# Fitting a nanobody to a Cupriavidus recombinase

A phenylalanine sits on a helix of a recombinase from Cupriavidus, and in the starting model a nanobody gathers framework and CDR3 side chains around it. From there, a script tries mutations, each time on the best design so far. Every structure and every effect on binding described here comes from computation, not experiment.

Target sequence: MPATHHPRATHNLAFYLSVIRLLIDGVRAGLTHAKLATLLNSSQLPSPSGSSWTSTSVKLALHKCKHPDERPSKIYQAICRLVFVGMLSREDGQVLTTRKGFGDIL

Starting nanobody: EVKLVESGGGLVQPGGSLRLSCAASGSIFSPNLMGWYRQTPGKQRDLVADITRNGSTFYGDSVKGRFTISRDNTKNTVYLQMNSLKPEDTAVYYCYGILRNLVEYWGQGTQVTVSS

Modelled complex:
Amino acid sequence: MPATHHPRATHNLAFYLSVIRLLIDGVRAGLTHAKLATLLNSSQLPSPSGSSWTSTSVKLALHKCKHPDERPSKIYQAICRLVFVGMLSREDGQVLTTRKGFGDIL
Amino acid sequence: EVKLVESGGGLVQPGGSLRLSCAASGSIFSPNLMGWYRQTPGKQRDLVADITRNGSTFYGDSVKGRFTISRDNTKNTVYLQMNSLKPEDTAVYYCYGILRNLVEYWGQGTQVTVSS
């Protein structure tokens, strides 16, 4: 979605993109959930609820992205929207939404 | 094969209302997210509204408060009630759906024209 006319809408997209990009990069790099939480917190990117990240909350967020059900998480919804508007490639979004084999690490 | 079929577009005066419908055909289809975007010539897609399978809604800032999205999961249909229409709402409105693996589908679009 373009950052066109409402600061809150622009901030929400920029926030989710920043969080999602770090999650993707950390997963590709093979970081532990604890290291991912440290990376997100040190980048001053709180969880969508406003809390700091923990190893447990990273693990849960990644799990929810791979297992969307009748109630998709806020992060999963954001991935869908960012891919749809072209701000995130489908391939990048799929790092979080599908399981990848060892070959996907190259 | 999945198809999205829009209806309800047309010509309306400023301040008027329209109701768009989008039905998903296909027995395998229940998207995690369904919604609407619009496009005018020379501009990028404008994400209007979407709704999750469990009813959680999202609205673009330019339409919030004027448009209402709803979903009937038994018919795999999404509706967009558009009130207080303005000339700036003139566009082709496309229904879209997001399936597993982030596969997107969209319809052929329906023209909405708001003009006196």
């Amino acid at each position: 979605m373009p950052a066109t006319h409402h600061p809150r809408a622009t901030h929400n997209l920029a926030f989710y993109l920043s969080v999602i990009r770090l999650l993707i990069d950390g997963v590709r790099a093979g970081l532990t959930h604890a290291k991912l939480a440290t990376l997100l917190n040190s980048s001053q990117l709180p969880s969508p609820s406003g809390s700091s990240w923990t190893s447990t909350s990273v693990k849960l967020a990644l799990h929810k992205c791979k297992h969307p059900d009748e109630r998709p998480s806020k992060i999963y919804q954001a991935i869908c929207r960012l891919v749809f508007v072209g701000m995130l490639s489908r391939e990048d979004g799929q790092v979080l939404t599908t399981r990848k084999g060892f070959g996907d690490i190259l | 094969e999945v198809k999205l079929v829009e209806s309800g577009g047309g010509l309306v005066q400023p301040g008027g209302s329209l109701r768009l419908s989008c039905a998903a055909s296909g027995s395998i289809f229940s998207p995690n997210l369904m919604g609407w975007y619009r496009q005018t010539p020379g501009k990028q897609r404008d994400l209007v509204a979407d709704i999750t399978r469990n009813g959680s809604t999202f609205y673009g800032d330019s339409v919030k408060g004027r448009f209402t999205i709803s979903r009937d999961n038994t018919k795999n249909t999404v509706y967009l009630q558009m009130n207080s229409l303005k000339p700036e709402d003139t566009a082709v409105y496309y229904c879209y759906g997001i399936l597993r693996n982030l596969v997107e589908y969209w319809g052929q679009g329906t023209q909405v024209t708001v003009s006196s």

Residues are numbered sequentially along each chain, not by an antibody scheme. The phenylalanine is target F84, and the same helix carries C80 and R81.

## Step 1: Y96L/N101S

Engineered into the starting design, Y96L/N101S is predicted to loosen binding sharply. In CDR3, Y96 rests against target F84, and the backbone of N101 hydrogen-bonds to target Q94. The variant has no reliable pose. Losing an aromatic neighbour of F84 is a plausible cause, but the two mutations cannot be separated, and both are dropped.

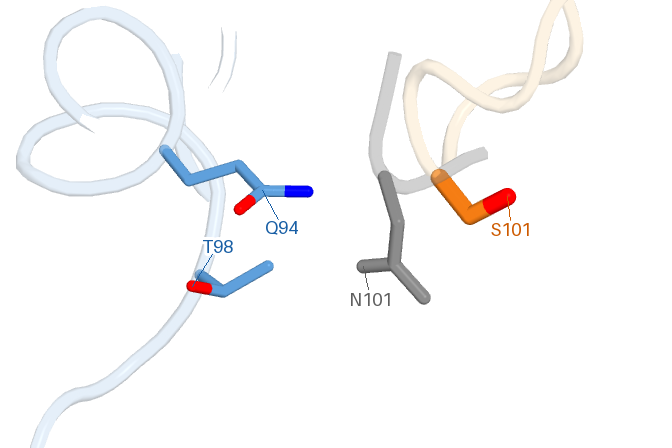
N101S laid onto the earlier pose, with the old side chain gray, the new one orange, and target Q94 and T98 blue. Throughout, dashed lines are the polar contacts of just the one model drawn; only those that persist from model to model count as bonds in the text.

## Step 2: R53S

The computed verdict on R53S: it seems to hurt binding badly. R53, in CDR2, lies against E70 in a target loop, and with serine the model finds no convincing placement. A long, positive side chain may suit this acidic spot better than a short, neutral one. R53 stays.

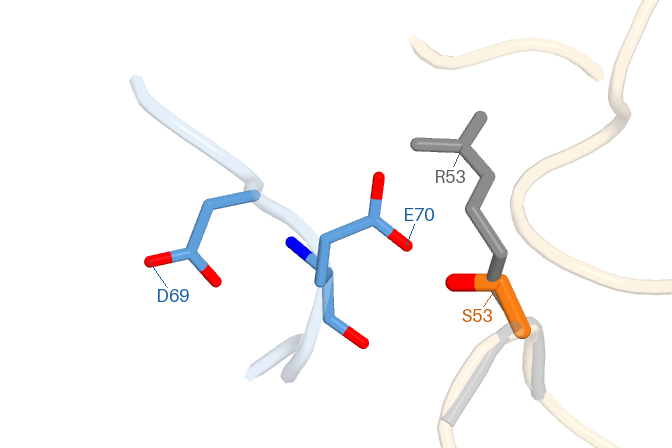
R53S overlaid on the earlier pose, beside target D69 and E70.

## Step 3: L102N/V103Y

L102N/V103Y seems to diminish predicted affinity greatly. In CDR3, L102 nestles against target I79, C80, G93 and T97, while V103 makes no lasting contact. The variant's pose is uncertain. A polar amide probably suits this largely nonpolar patch poorly, though the added tyrosine could also contribute. Neither is kept.

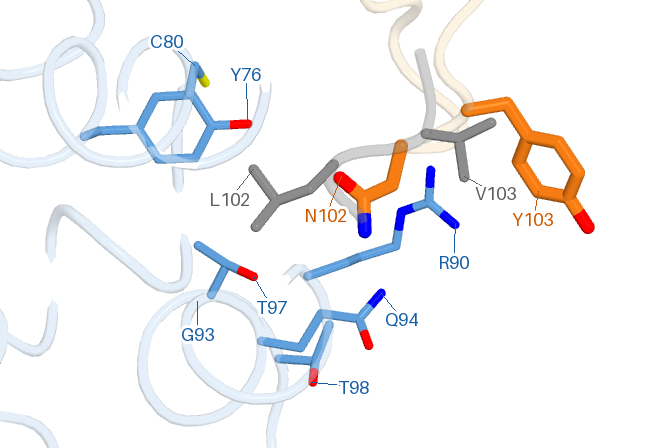
L102N/V103Y on the earlier pose, with target C80, G93, Q94 and T97.

## Step 4: L99W/L102W

Built into the starting design, L99W/L102W greatly weakens modelled binding. L99 in CDR3 only grazes target Y76, whereas L102 is already settled beside target I79 and C80. Two tryptophans may be more bulk than the loop can accommodate, but there is no dependable pose to confirm it. Both leucines remain.

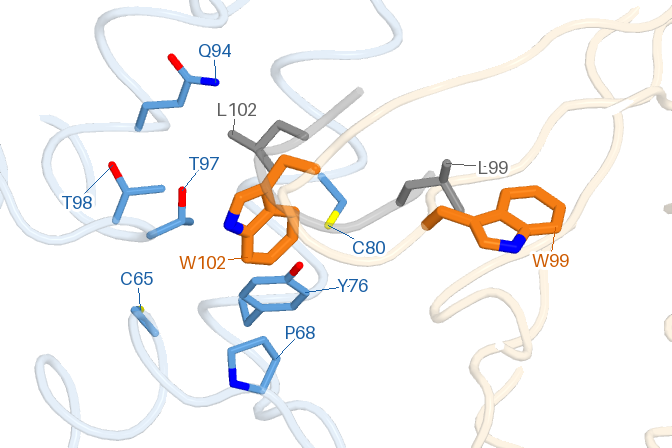
L99W/L102W on the earlier pose, near target P68, Y76, C80 and T97.

## Step 5: D50Y/L102V

The prediction for D50Y/L102V: it seems to do binding considerable harm. D50 in CDR2 forms a salt bridge with target R81, which tyrosine cannot replace, and valine shortens the reach of binder position 102. Either loss could explain why the variant finds no clear pose, and the pair is discarded.

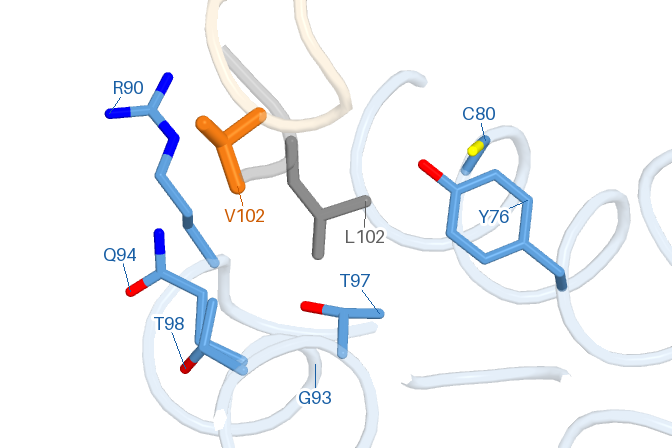
L102V on the earlier pose, with target C80, G93, Q94 and T97.

## Step 6: L102F

L102F seems to enhance predicted affinity. Phenylalanine keeps leucine's contacts with target I79, C80, G93 and T97, and also packs against V83, R90 and Q94. Elsewhere, binder L33 meets target C80, and the backbone hydrogen bond of binder N101 switches from target Q94 to R90.

The larger, flat ring probably fills the space between these helical stretches more completely, without burying a polar group. This variant becomes the best design so far.

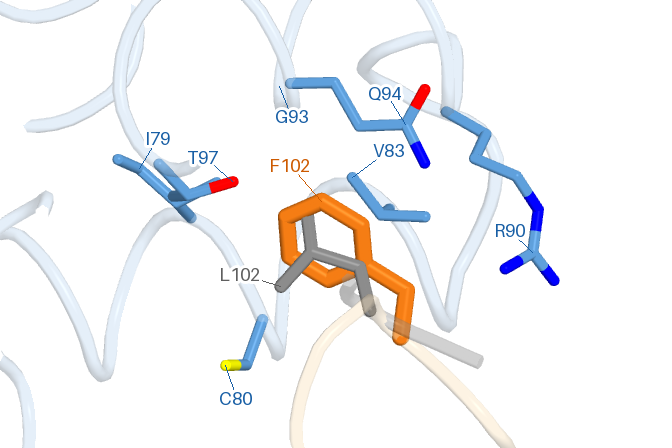
L102F among target I79, C80, V83, R90, G93, Q94 and T97.

## Step 7: F58Q

Introduced into the best design so far, F58Q is expected to loosen binding severely. F58 in CDR2 lies against target R81, and the glutamine variant cannot be placed with confidence. Aromatic rings offer arginine a broad face for packing and cation–π attraction, which a flexible amide probably cannot match. F58 is retained.

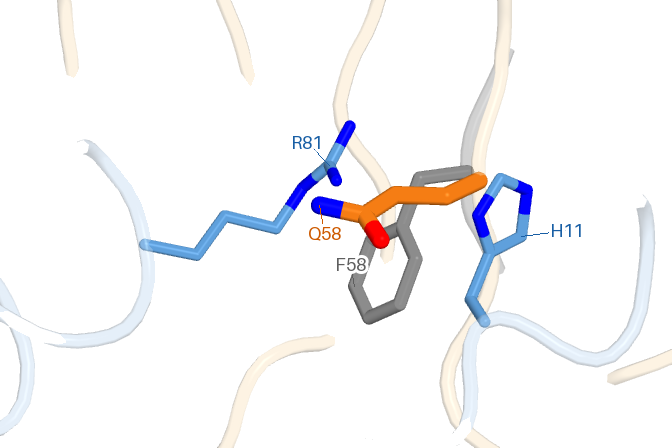
F58Q on the earlier pose, beside target H11 and R81.

## Step 8: I98R

The model's reading of I98R: it seems to damage binding heavily. I98 in CDR3 touches target C80 and F84. Arginine would bring a long, charged side chain into that hydrophobic contact, a likely reason that no trustworthy pose emerges. Isoleucine stays.

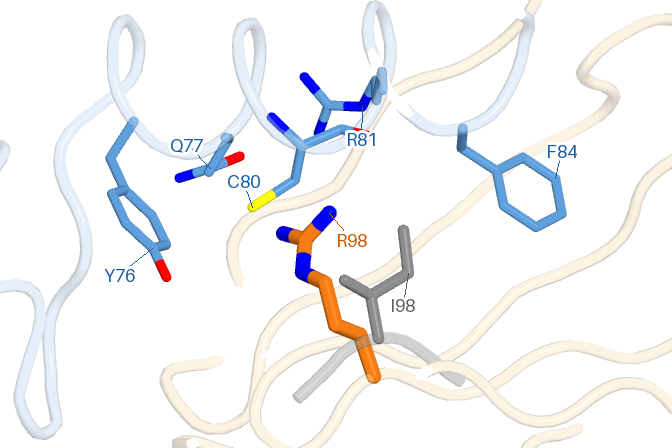
I98R on the earlier pose, facing target C80, R81 and F84.

## Step 9: E104Q

E104Q seems to raise computed affinity. This CDR3 position leans on target F84 both before and after, while binder L33 loses its contact with target C80, so the contacts do not explain the gain. One possibility is that a neutral amide is easier to shield from water beside F84 than a charged carboxylate. E104Q joins L102F in the best design so far.

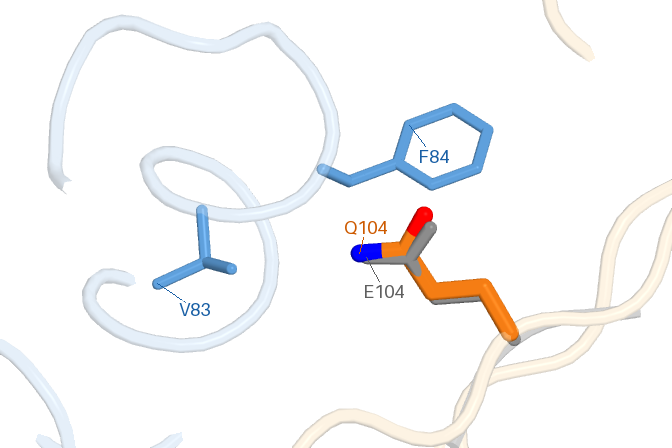
E104Q next to target V83 and F84.

## Step 10: F102Q

Placed in the best design so far, F102Q loosens predicted binding substantially. The pose shifts, and of the ring's former partners glutamine keeps only target C80. It now hydrogen-bonds to target Y76 and touches target G101 and the target's own F102. Framework residue L47 also loses target F84. The new polar contact apparently cannot repay the lost packing, and the mutation is dropped.

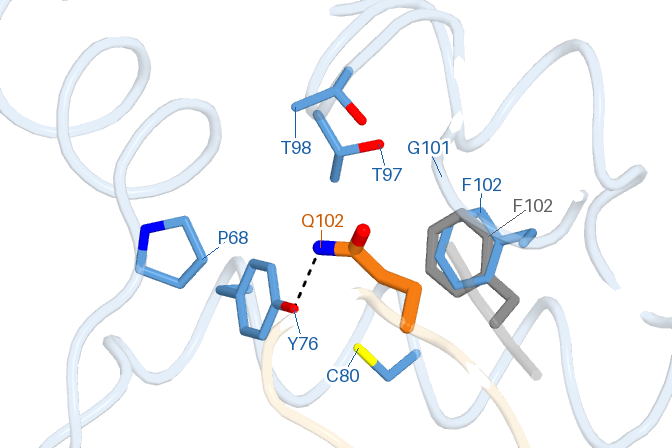
Binder F102Q with target Y76, C80, G101 and F102.

## Step 11: R53S/F102L

The computed verdict on R53S/F102L: it seems to hurt binding. Serine gives up the salt bridge that R53 makes with target E70 in the current model, and only brushes D69 and P72. Leucine stays in the ring's patch but misses target V83 and T97. New contacts between binder D61 and target R8 do not compensate.

The direction agrees with steps 2 and 6, which favor arginine and phenylalanine separately. Neither mutation is kept.

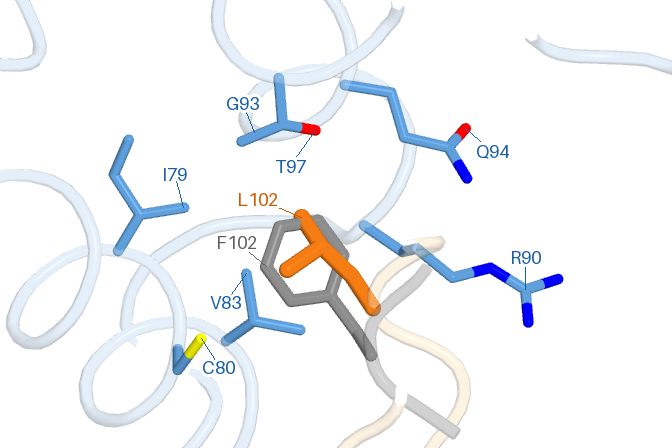
F102L among target I79, C80, V83, R90, G93, Q94 and T97.

## Step 12: F102Y

F102Y seems to cut modelled affinity steeply. Tyrosine adds only a hydroxyl, yet the pose shifts and the ring leaves its patch to touch the target's F102. Binder L33 and T52 lose their contacts with target R81 and P72, respectively. The patch may lack either room or a hydrogen-bond partner for the hydroxyl, so phenylalanine remains.

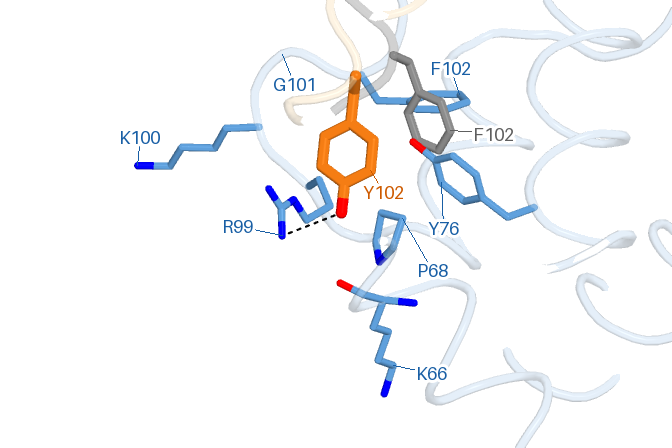
Binder F102Y, with the old binder laid onto the new pose, near target Y76, G101 and F102.

## Step 13: F58K

Engineered into the best design so far, F58K is predicted to weaken binding greatly. Lysine removes the ring that meets target R81 and puts a like charge in its place. No reliable pose results. Repulsion may contribute, but neutral glutamine also fares badly here, which points to the missing ring. The mutation is set aside.

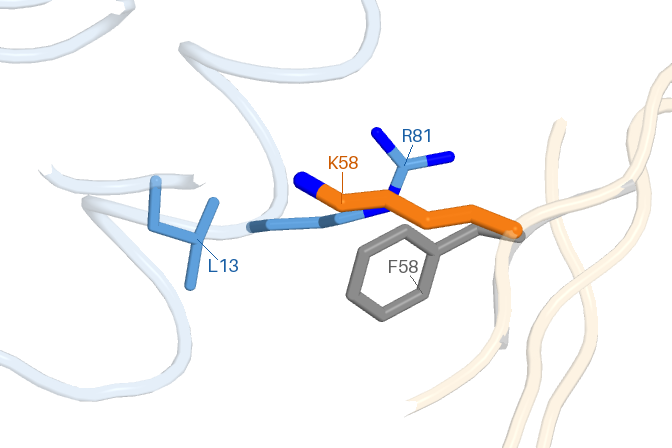
F58K on the earlier pose, beside target L13 and R81.

## Step 14: T52Y/F58A

The prediction for T52Y/F58A: it seems to set binding far back. In CDR2, the compact T52 fits against target P72 and Q77, where tyrosine may be crowded, while alanine strips away the ring beside target R81. The placement is uncertain, and neither mutation can be blamed alone. Both are discarded.

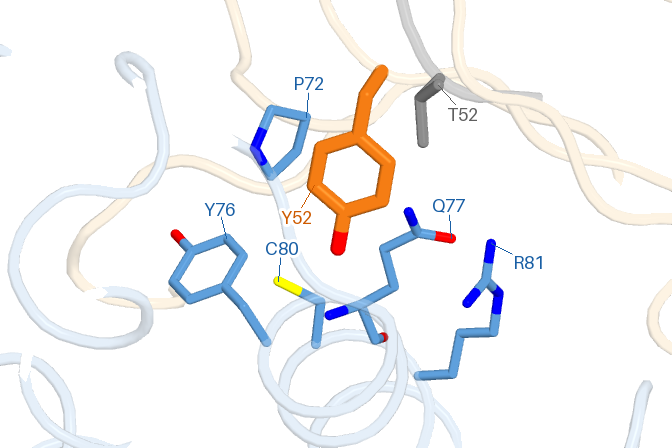
T52Y with target P72, Y76, Q77, C80 and R81.

## Step 15: N101F

N101F seems to diminish expected affinity sharply. N101 in CDR3 now only skims target R90 and Q94. In a shifted pose, the new phenylalanine makes a backbone hydrogen bond to target Y76 and covers I79, C80, V83, G93, Q94 and T97.

That is largely the patch binder F102 already serves. Meanwhile, binder L33, L47 and I98 lose target R81, V85 and F84, respectively. The second ring appears to compete for an occupied site at the expense of the wider interface, and N101 stays.

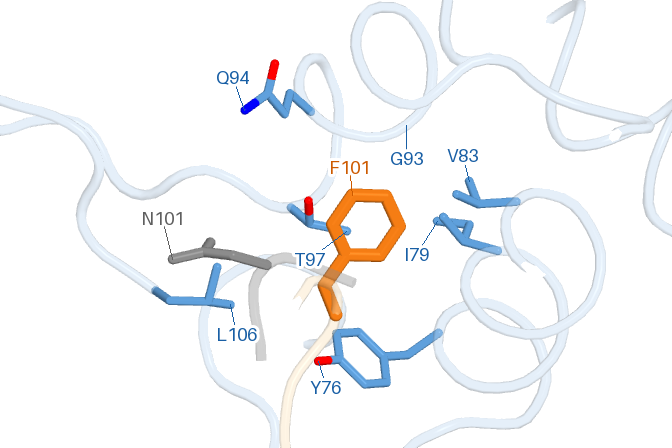
N101F among target Y76, I79, V83, G93, Q94 and T97.

## Step 16: F58R

Added to the best design so far, F58R loosens computed binding drastically. The ring's contact with target R81 gives way to an unresolved pose. Arginines can stack on each other, but here a flat, positive group seems no substitute for an aromatic face. The mutation is not kept.

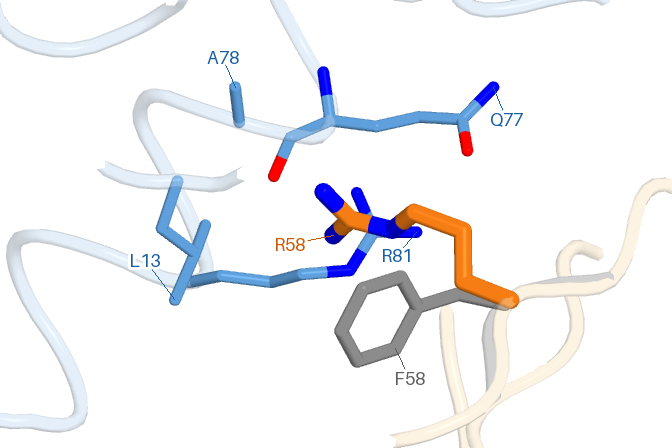
F58R on the earlier pose, near target L13, Q77, A78 and R81.

## Step 17: N32D/F58W

The model's reading of N32D/F58W: it seems to help binding. In CDR1, N32 hardly reaches target D69 and Y76, whereas D32 packs against Y76 and hydrogen-bonds to it. W58 preserves the contact with target R81, and binder R100 gains a hydrogen bond to the backbone of target D69.

Aspartate is a good hydrogen-bond acceptor, and tryptophan offers arginine a wider aromatic face. Either or both may account for the gain, and they are carried forward together.

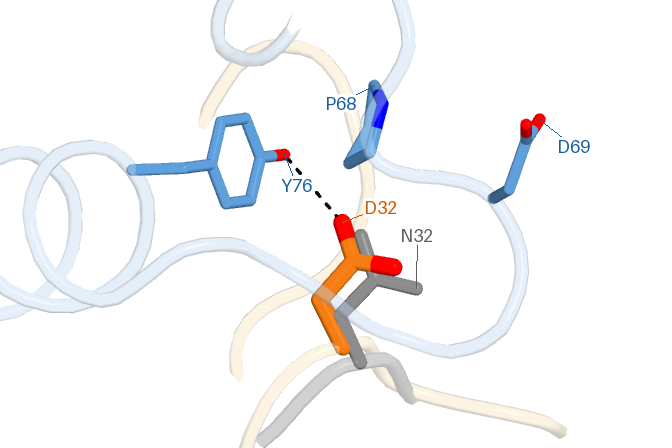
N32D with target P68, D69 and Y76.

## The final design

The best design overall carries N32D/F58W/L102F/E104Q. It is predicted to bind far better than the starting nanobody, and its interface is modelled with confidence.

Final sequence: EVKLVESGGGLVQPGGSLRLSCAASGSIFSPDLMGWYRQTPGKQRDLVADITRNGSTWYGDSVKGRFTISRDNTKNTVYLQMNSLKPEDTAVYYCYGILRNFVQYWGQGTQVTVSS

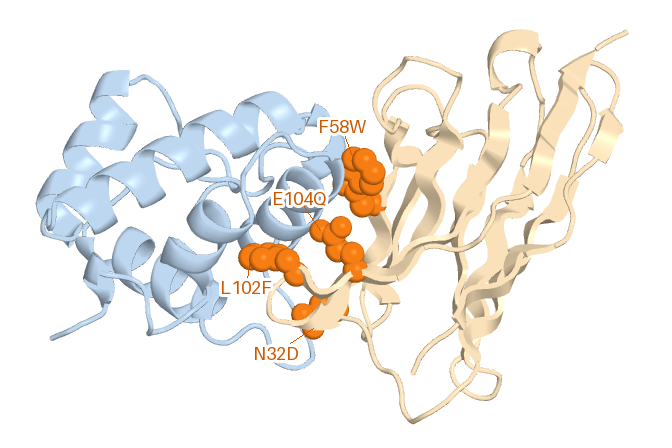
The final complex, with the target pale blue, the binder pale orange, and the side chains that differ from the start as orange spheres.

## What this target wants from a binder

The predictions favor phenylalanine at binder position 102, against the target patch around I79, C80, V83 and G93. Leucine serves less well, while glutamine, tyrosine or a second phenylalanine at 101 shifts the pose at a large predicted cost.

Around target R81, they favor an aromatic residue at binder position 58, alongside the salt bridge from D50. Glutamine, lysine and arginine all fare poorly at 58. Target F84 is enclosed by binder Y37, R45, L47, Y96, I98 and Q104, and here the models prefer isoleucine to arginine at 98 and glutamine to glutamate at 104.

At the rim, they favor arginine over serine at binder position 53, beside target E70. Aspartate at 32 adds a hydrogen bond to target Y76, though its benefit is seen only together with W58. Above all, the predictions argue against trading the central hydrophobic and aromatic side chains for polar or charged ones.